Interviewer: What surface does this nanobody cover on its target, a DUF3795 domain-containing protein from Bacillota?

The target sequence: MTVMKEILSKCGFRCDLCPAYSENITCDEDKKAVSEGWKRLFGFEIPPEEIECVGCHNKGNHPDNGCPVRPCAVERNIENCGFCDNFECDALKTRTGFLDDYLKKRSVDISTADYERYIVPYESRERMKSIKSKNELDNNLK

The starting nanobody: QVQLVESGGGLVQAEGSLRLSCLVSGDTFSTSNVGWYRQAPGKQREFVARIWFFGSIDYADSVRGRFTISKDNSKKTLYLQMGSLQPEDTAVYYCRLNDYDDYWGQGTQVTVSS

In silico complex, binder last:
């Protein structure tokens, strides 16, 4: 099994898996598909020309430009919220936990393709907790 | 099924404040996009503020810094705190809840006198 390079957002989303990430966009149809998929699944209203995301570690377009987590993590100069002394703040809990309630309350099955494309990249709650726990252990062993 | 009930509208003098509330029935509140829109007489309905279901908050430029959107998931209530009100903020304000379905309240009138 080939090990894929993981690229994490400030809140632990998998940018390498995100269909809006610039390295995953190869043509204008990709932008249109993401715009339509996000609207279909989440009611998100972002036009195709605003889809392409440069990732949280770069300046440029982020389709979620109202995100409260990225500006906070950038100001604190931390790689991601797993390095924050105020872990797990309400803003992070919302970003990492929104899928749990969403999937419980969804009355319509999500296709396997839609789940892998539009849900899996954003399953970050346990990943962020694991990162925080490792960072706390490392600090205590110093 | 889902019902949205706005309250808190009224008449207020310029530079005054109001707090709008929107009580949402049903169990999708915490996982839906929620927002406020407004429509002045003779104008199109326009976006005011919104909380995306993953926590991001957007404001229209005309209200940024003066209005604050918030919600309380336990009370299933969406709020709009409106400060530094001006006559051009006069409109019917609508609560919206959407994900793959789209729901609107009936609106509450806000009138700002000079």

Designer: It covers a patch of helices and loops built around the target's Phe42, Phe44 and Phe98, bordered by Glu45, Asp64, Arg95 and exposed backbone at Gly43 and Gly66. The binder's CDR2 lies across the aromatic rings, with CDR1 and CDR3 alongside. Numbering runs sequentially along each chain, with no antibody scheme. All structures and outcomes here are computed, not measured.

Interviewer: What does T28L+G55Y do to target engagement?

Designer: It is predicted to weaken it. The binder's Thr28 in CDR1 has no steady contact, while Gly55 in CDR2 grazes the target's Pro68 and Thr94. The mutant has no reliable pose. Tyrosine may crowd the glycine's space, but I can't separate the substitutions.

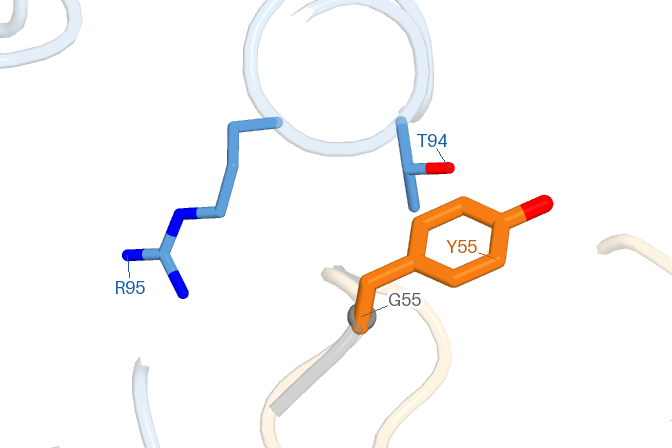
G55Y laid onto the earlier pose near target Thr94 and Arg95, with the old side chain gray, the new one orange and target residues blue. Here and below, any dashes link polar atoms that lie close in one sampled model; the text goes by what most predictions agree on, which may be fewer bonds.

Interviewer: Is binding preserved, improved or reduced by N33D+S56A?

Designer: Greatly reduced, in the prediction, with no dependable pose. In CDR1, the binder's Asn33 hydrogen-bonds to the backbone of target Phe42. In CDR2, Ser56 bonds to the target's Asp64, Arg95 and Cys67 backbone and rests on Gly66. Aspartate lacks the amide donor and alanine the hydroxyl, so either could be costly.

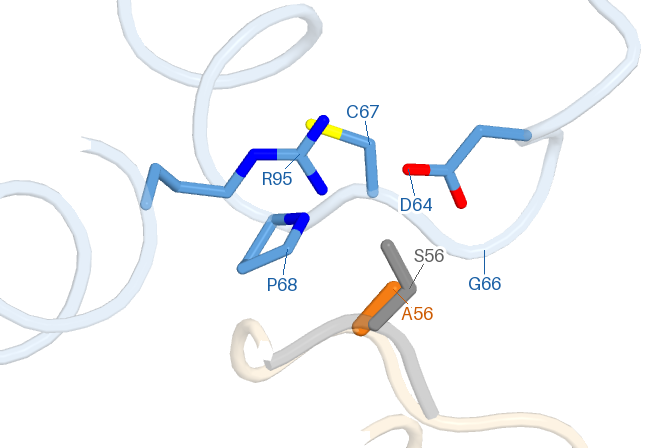
S56A on the earlier pose, beside target Asp64, Gly66 and Arg95.

Interviewer: Does G55L+R96H weaken or strengthen the grip?

Designer: The modelled grip weakens, and the placement is uncertain. Leucine again adds bulk at binder position 55. In CDR3, Arg96 forms a salt bridge with target Glu45, which the shorter, mostly neutral histidine would probably struggle to keep.

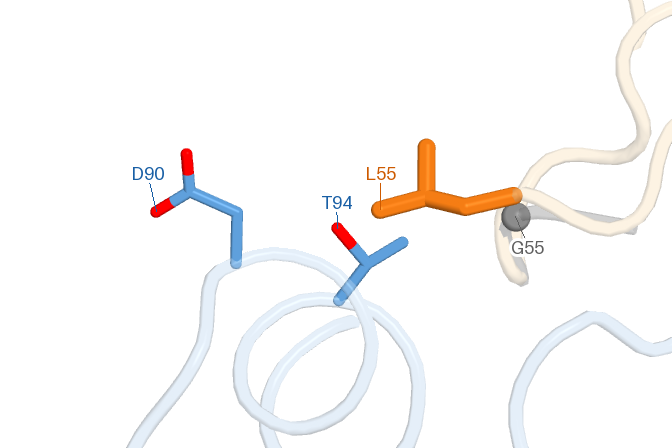
G55L on the earlier pose, near target Asp90 and Thr94.

Interviewer: Would W52M+D99S bind better or worse?

Designer: Far better, by prediction, so it becomes the best design so far. The binder's Met52 in CDR2 packs against target Phe44, as tryptophan did. In CDR3, Ser99 gives up aspartate's backbone hydrogen bond to target Gly43 and only brushes that area. The binder's Phe54 gains a backbone bond to target Arg95 and Tyr100 meets target Val108, while Arg50 loses its salt bridge to target Glu45. Flexible methionine may let CDR2 settle, though neither substitution is tested alone.

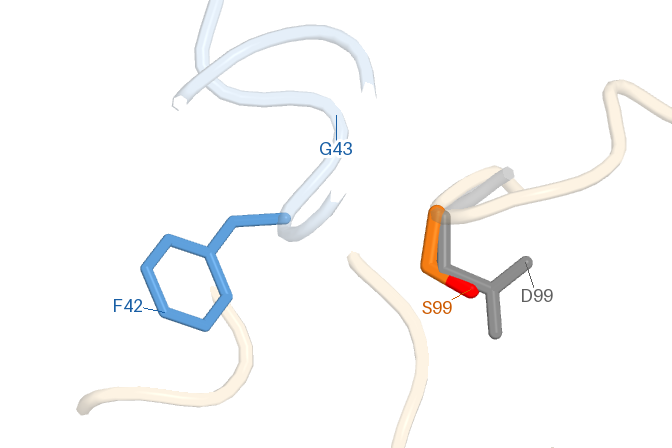
D99S beside target Phe42 and Gly43.

Interviewer: Building on that, is F53W+G55Y expected to increase affinity?

Designer: No, a large decrease is expected. The binder's Phe53 in CDR2 nestles among the target's Phe42, Phe98 and Tyr102, and the mutant finds no convincing pose. Tryptophan may be too large there, and Gly55 is once more replaced by something bulky.

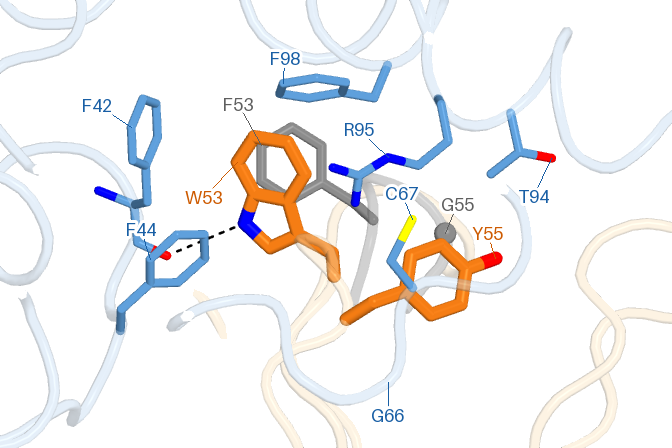
F53W+G55Y near target Phe42, Phe44, Thr94 and Phe98.

Interviewer: How does N33V+F54W+R96K affect engagement?

Designer: Predicted engagement is about the same, so it isn't kept. The binder's Val33 loses asparagine's hydrogen bonds to the target backbone at Phe42 and Gly43. Trp54 retains packing on target Phe44 and Phe98, adds Phe42, and trades the backbone bond to Arg95 for a hydrogen bond to Asp64. Lys96 keeps the salt bridge to target Glu45. Gains and losses may cancel.

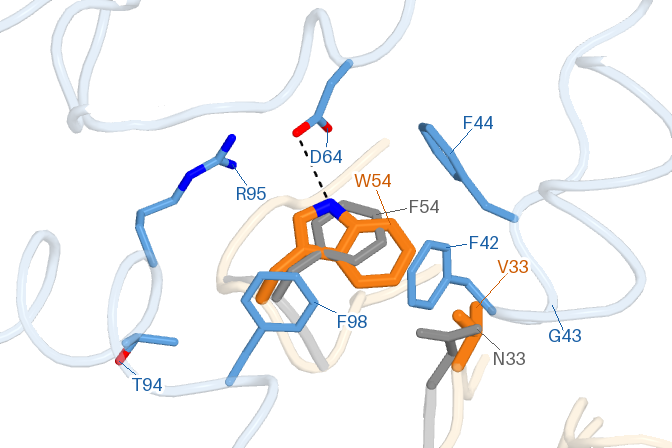
N33V+F54W with target Phe42, Gly43, Phe44, Asp64 and Phe98.

Interviewer: Does F54W+R96K alone preserve, improve or reduce binding?

Designer: Predicted binding is sharply reduced, with no trustworthy pose to show the binder's Trp54 or Lys96 at work. Only position 33 differs from the previous mutant, so valine helps in this combination. The contacts don't explain why.

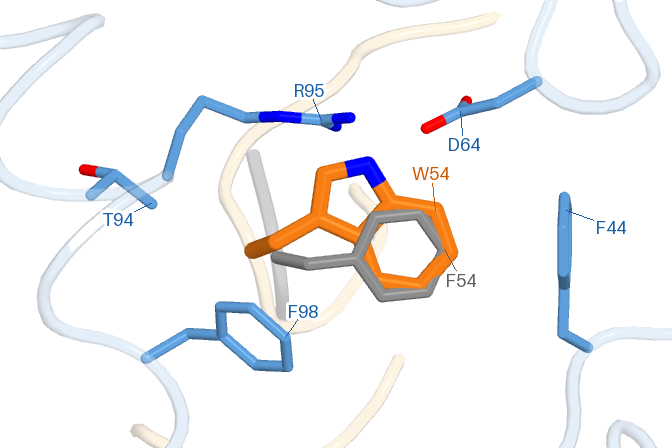
F54W on the earlier pose, near target Phe44, Asp64, Arg95 and Phe98.

Interviewer: Does S56I+D58T tighten or loosen the grip?

Designer: It loosens it greatly in the model, leaving the pose unresolved. The binder's Asp58 in CDR2 only skims target Asn65 and Gly66. I suspect position 56 more, since isoleucine can't reproduce serine's hydrogen bonds to target Asp64 and Arg95.

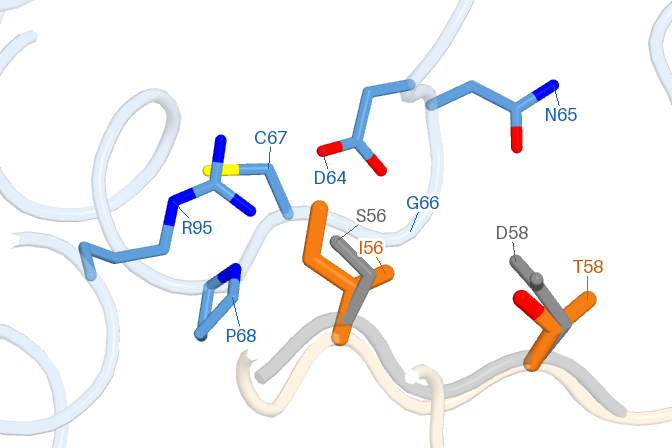
S56I+D58T on the earlier pose, beside target Asp64, Asn65, Gly66 and Arg95.

Interviewer: If I ordered N33D+D58E, should I expect better or worse binding?

Designer: Much worse is the prediction, without a credible pose. Glutamate lengthens the binder's lightly engaged Asp58. Asp33 would point a negative charge toward the target backbone at Phe42 and Gly43, where asparagine bonds, and carbonyl oxygens may repel it.

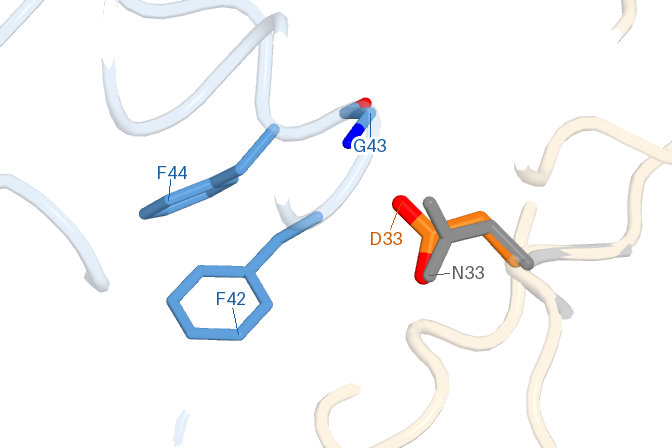
N33D on the earlier pose, next to target Phe42, Gly43 and Phe44.

Interviewer: Should D27S+S56M raise affinity?

Designer: No, a steep fall is expected, and no firm pose emerges. The binder's Asp27 in CDR1 has only a glancing contact with target Lys105. The likelier cause is methionine, long and nonpolar, replacing the serine that links target Asp64 and Arg95.

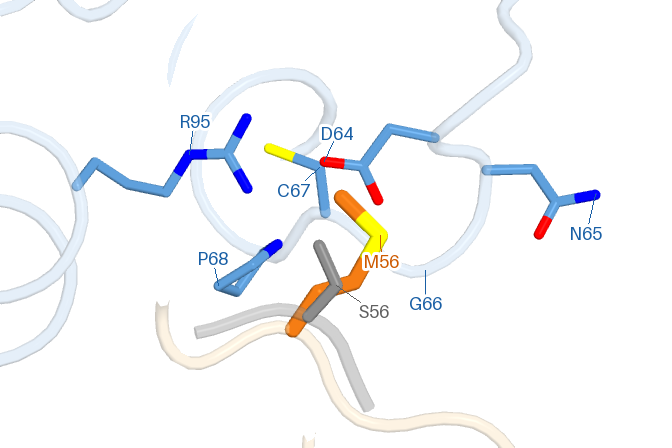
S56M on the earlier pose, near target Asp64, Gly66 and Arg95.

Interviewer: What follows for engagement from R96K+Y100G?

Designer: Probably stronger engagement, and this is now the best design so far. The contacts don't account for it. The binder's Lys96 loses arginine's salt bridge to target Glu45, and Gly100 in CDR3 loses tyrosine's packing on target Val108. Binder Phe54 also leaves target Asp64, and Asn98 loses its bond to the target's Gly43 backbone. Perhaps glycine lets CDR3 relax.

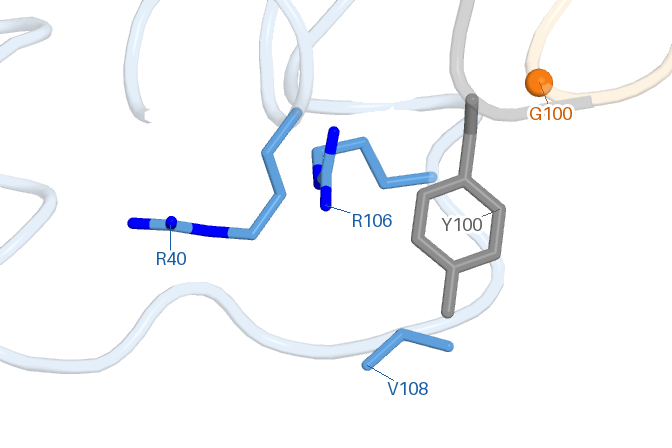
Y100G near target Arg40, Arg106 and Val108.

Interviewer: From there, is binding improved, reduced or preserved with F54W+S99D?

Designer: Preserved, as computed, so neither substitution is carried forward. The binder's Trp54 again adds target Phe42 and a hydrogen bond to Asp64, while losing the backbone bond to Arg95. Neither serine nor aspartate at binder position 99 makes a lasting contact.

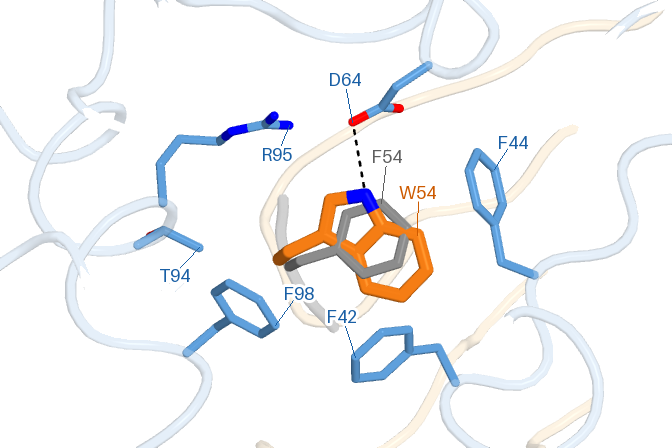
F54W among target Phe42, Phe44, Asp64 and Phe98.

Interviewer: Does F53Y+I57V strengthen or weaken the grip?

Designer: The predicted grip is far weaker. The binder's Val57 keeps isoleucine's backbone hydrogen bond with target Gly66. Tyr53 still packs on target Phe98 and Tyr102 but loses Phe42. Its hydroxyl may suit this greasy spot poorly, although valine could contribute too.

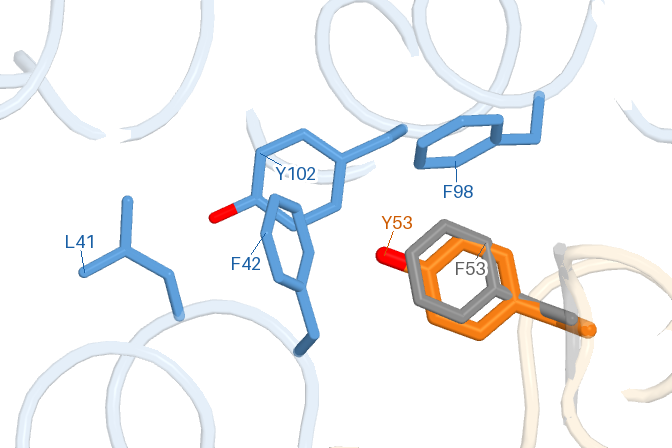
F53Y beside target Leu41, Phe42, Phe98 and Tyr102.

Interviewer: Does N33V+F54W+D102E bind better or worse than the best design so far?

Designer: Better, in the prediction, and it takes that place. The binder's Val33 swaps a bond to the target's Phe42 backbone for packing on Gly43. Trp54 spans target Phe42, Phe44 and Phe98 and bonds to Asp64. In CDR3, the previously uninvolved position 102 brings glutamate near target Glu45, an unpromising pairing of like charges. However, binder Lys96 now forms a salt bridge with that Glu45, while Arg50 and Asp58 bond to the target backbone at Glu45 and Gly66, respectively. The credit belongs to the combination.

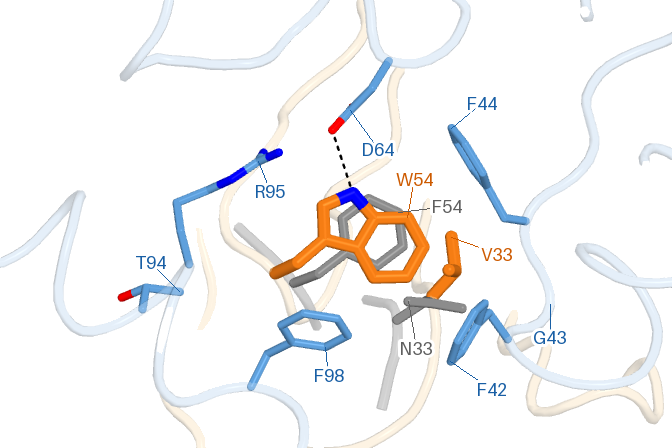
N33V+F54W with target Phe42, Gly43, Phe44, Asp64 and Phe98.

Interviewer: Would W54F+G100K increase its affinity?

Designer: No, a large drop is expected. The binder's Phe54 stays on target Phe98 but exchanges Phe42, Phe44 and Asp64 for Phe13, Arg95 and Tyr122. Lys100 packs on target Val108, whereas glycine lightly met Lys39, Arg40 and Gly43. Binder Val33, Arg50 and Ser99 also lose contacts, suggesting the nanobody shifts. Phenylalanine served earlier designs, so its return may not be the whole cause.

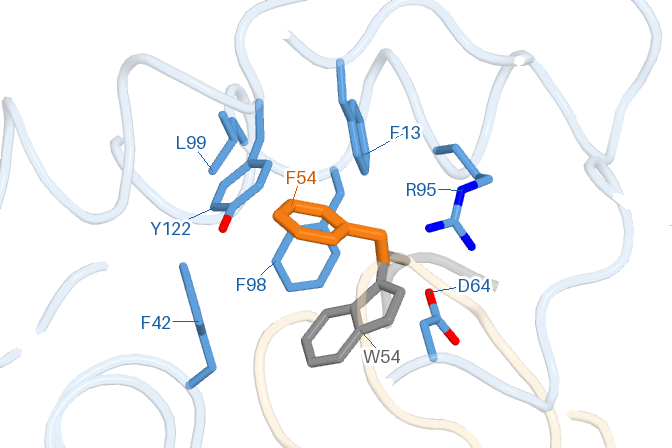
W54F near target Phe13, Arg95, Phe98 and Tyr122.

Interviewer: What would T31L+S56H+K96R mean for engagement?

Designer: Probably much weaker engagement, with the placement in doubt. The binder's Thr31 in CDR1 rests on target Asp101 and Tyr102, and leucine is bulkier. Arginine at 96 has paired with target Glu45 before. Histidine at 56 can hydrogen-bond, but may not fit serine's niche by target Asp64 and Arg95.

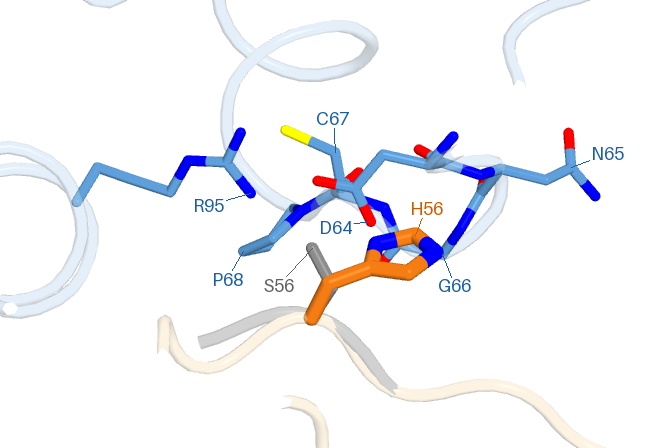
S56H on the earlier pose, beside target Asp64, Gly66 and Arg95.

Interviewer: Is binding reduced, preserved or improved by S56G+K96D+N98S?

Designer: Heavily reduced, by prediction, with no reliable pose. The binder's Gly56 lacks the hydroxyl, and Asp96 turns a salt bridge with target Glu45 into likely repulsion. In CDR3, serine may be too short to match Asn98, which packs on target Gly43 and bonds to Glu45.

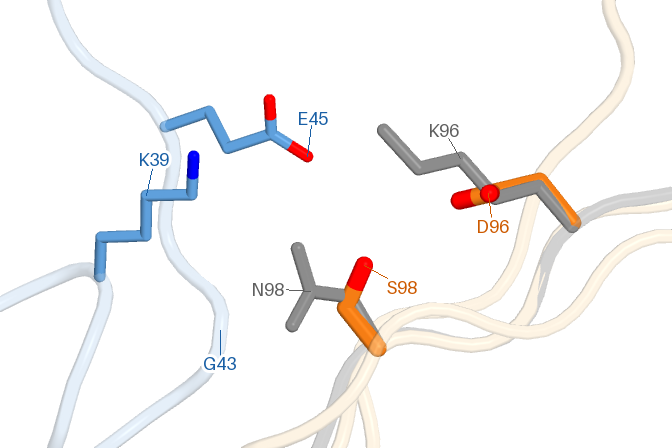
K96D+N98S on the earlier pose, near target Lys39, Gly43 and Glu45.

Interviewer: Which design comes out best overall?

Designer: The one carrying N33V+W52M+F54W+R96K+D99S+Y100G+D102E. It has a confidently modelled interface and is predicted to bind far better than the start.

Its sequence: QVQLVESGGGLVQAEGSLRLSCLVSGDTFSTSVVGWYRQAPGKQREFVARIMFWGSIDYADSVRGRFTISKDNSKKTLYLQMGSLQPEDTAVYYCKLNSGDEYWGQGTQVTVSS

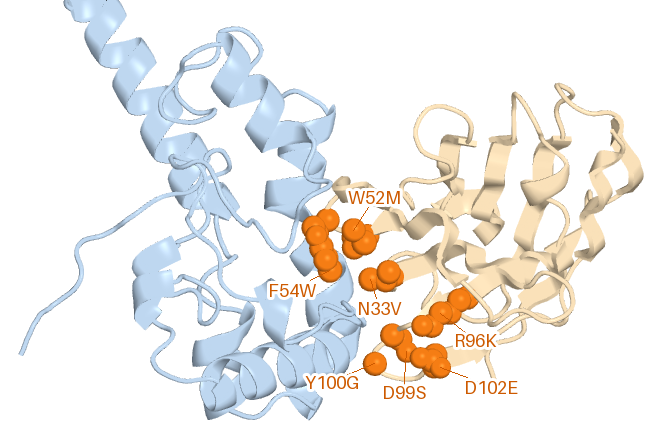
The final complex, with the target pale blue, the binder pale orange and the changed side chains as orange spheres.

Interviewer: What does this target want from a binder?

Designer: The predictions favor a hydrophobic CDR2 over the target's aromatic patch: methionine at binder position 52, phenylalanine at 53, and tryptophan at 54, which features in a gain only alongside Val33 and Glu102. They favor keeping Gly55 and especially Ser56, whose small hydroxyl side chain links target Asp64 and Arg95, with the backbone at 57 bonding to target Gly66. In CDR3, they favor a positive side chain at 96 facing target Glu45, Asn98 beside it, and glycine at 100.

They disfavor bulk at binder position 55, larger rings at 53, any tested replacement at 56, and aspartate at 33 or 96. Every mutant combines substitutions, so these preferences remain inferences.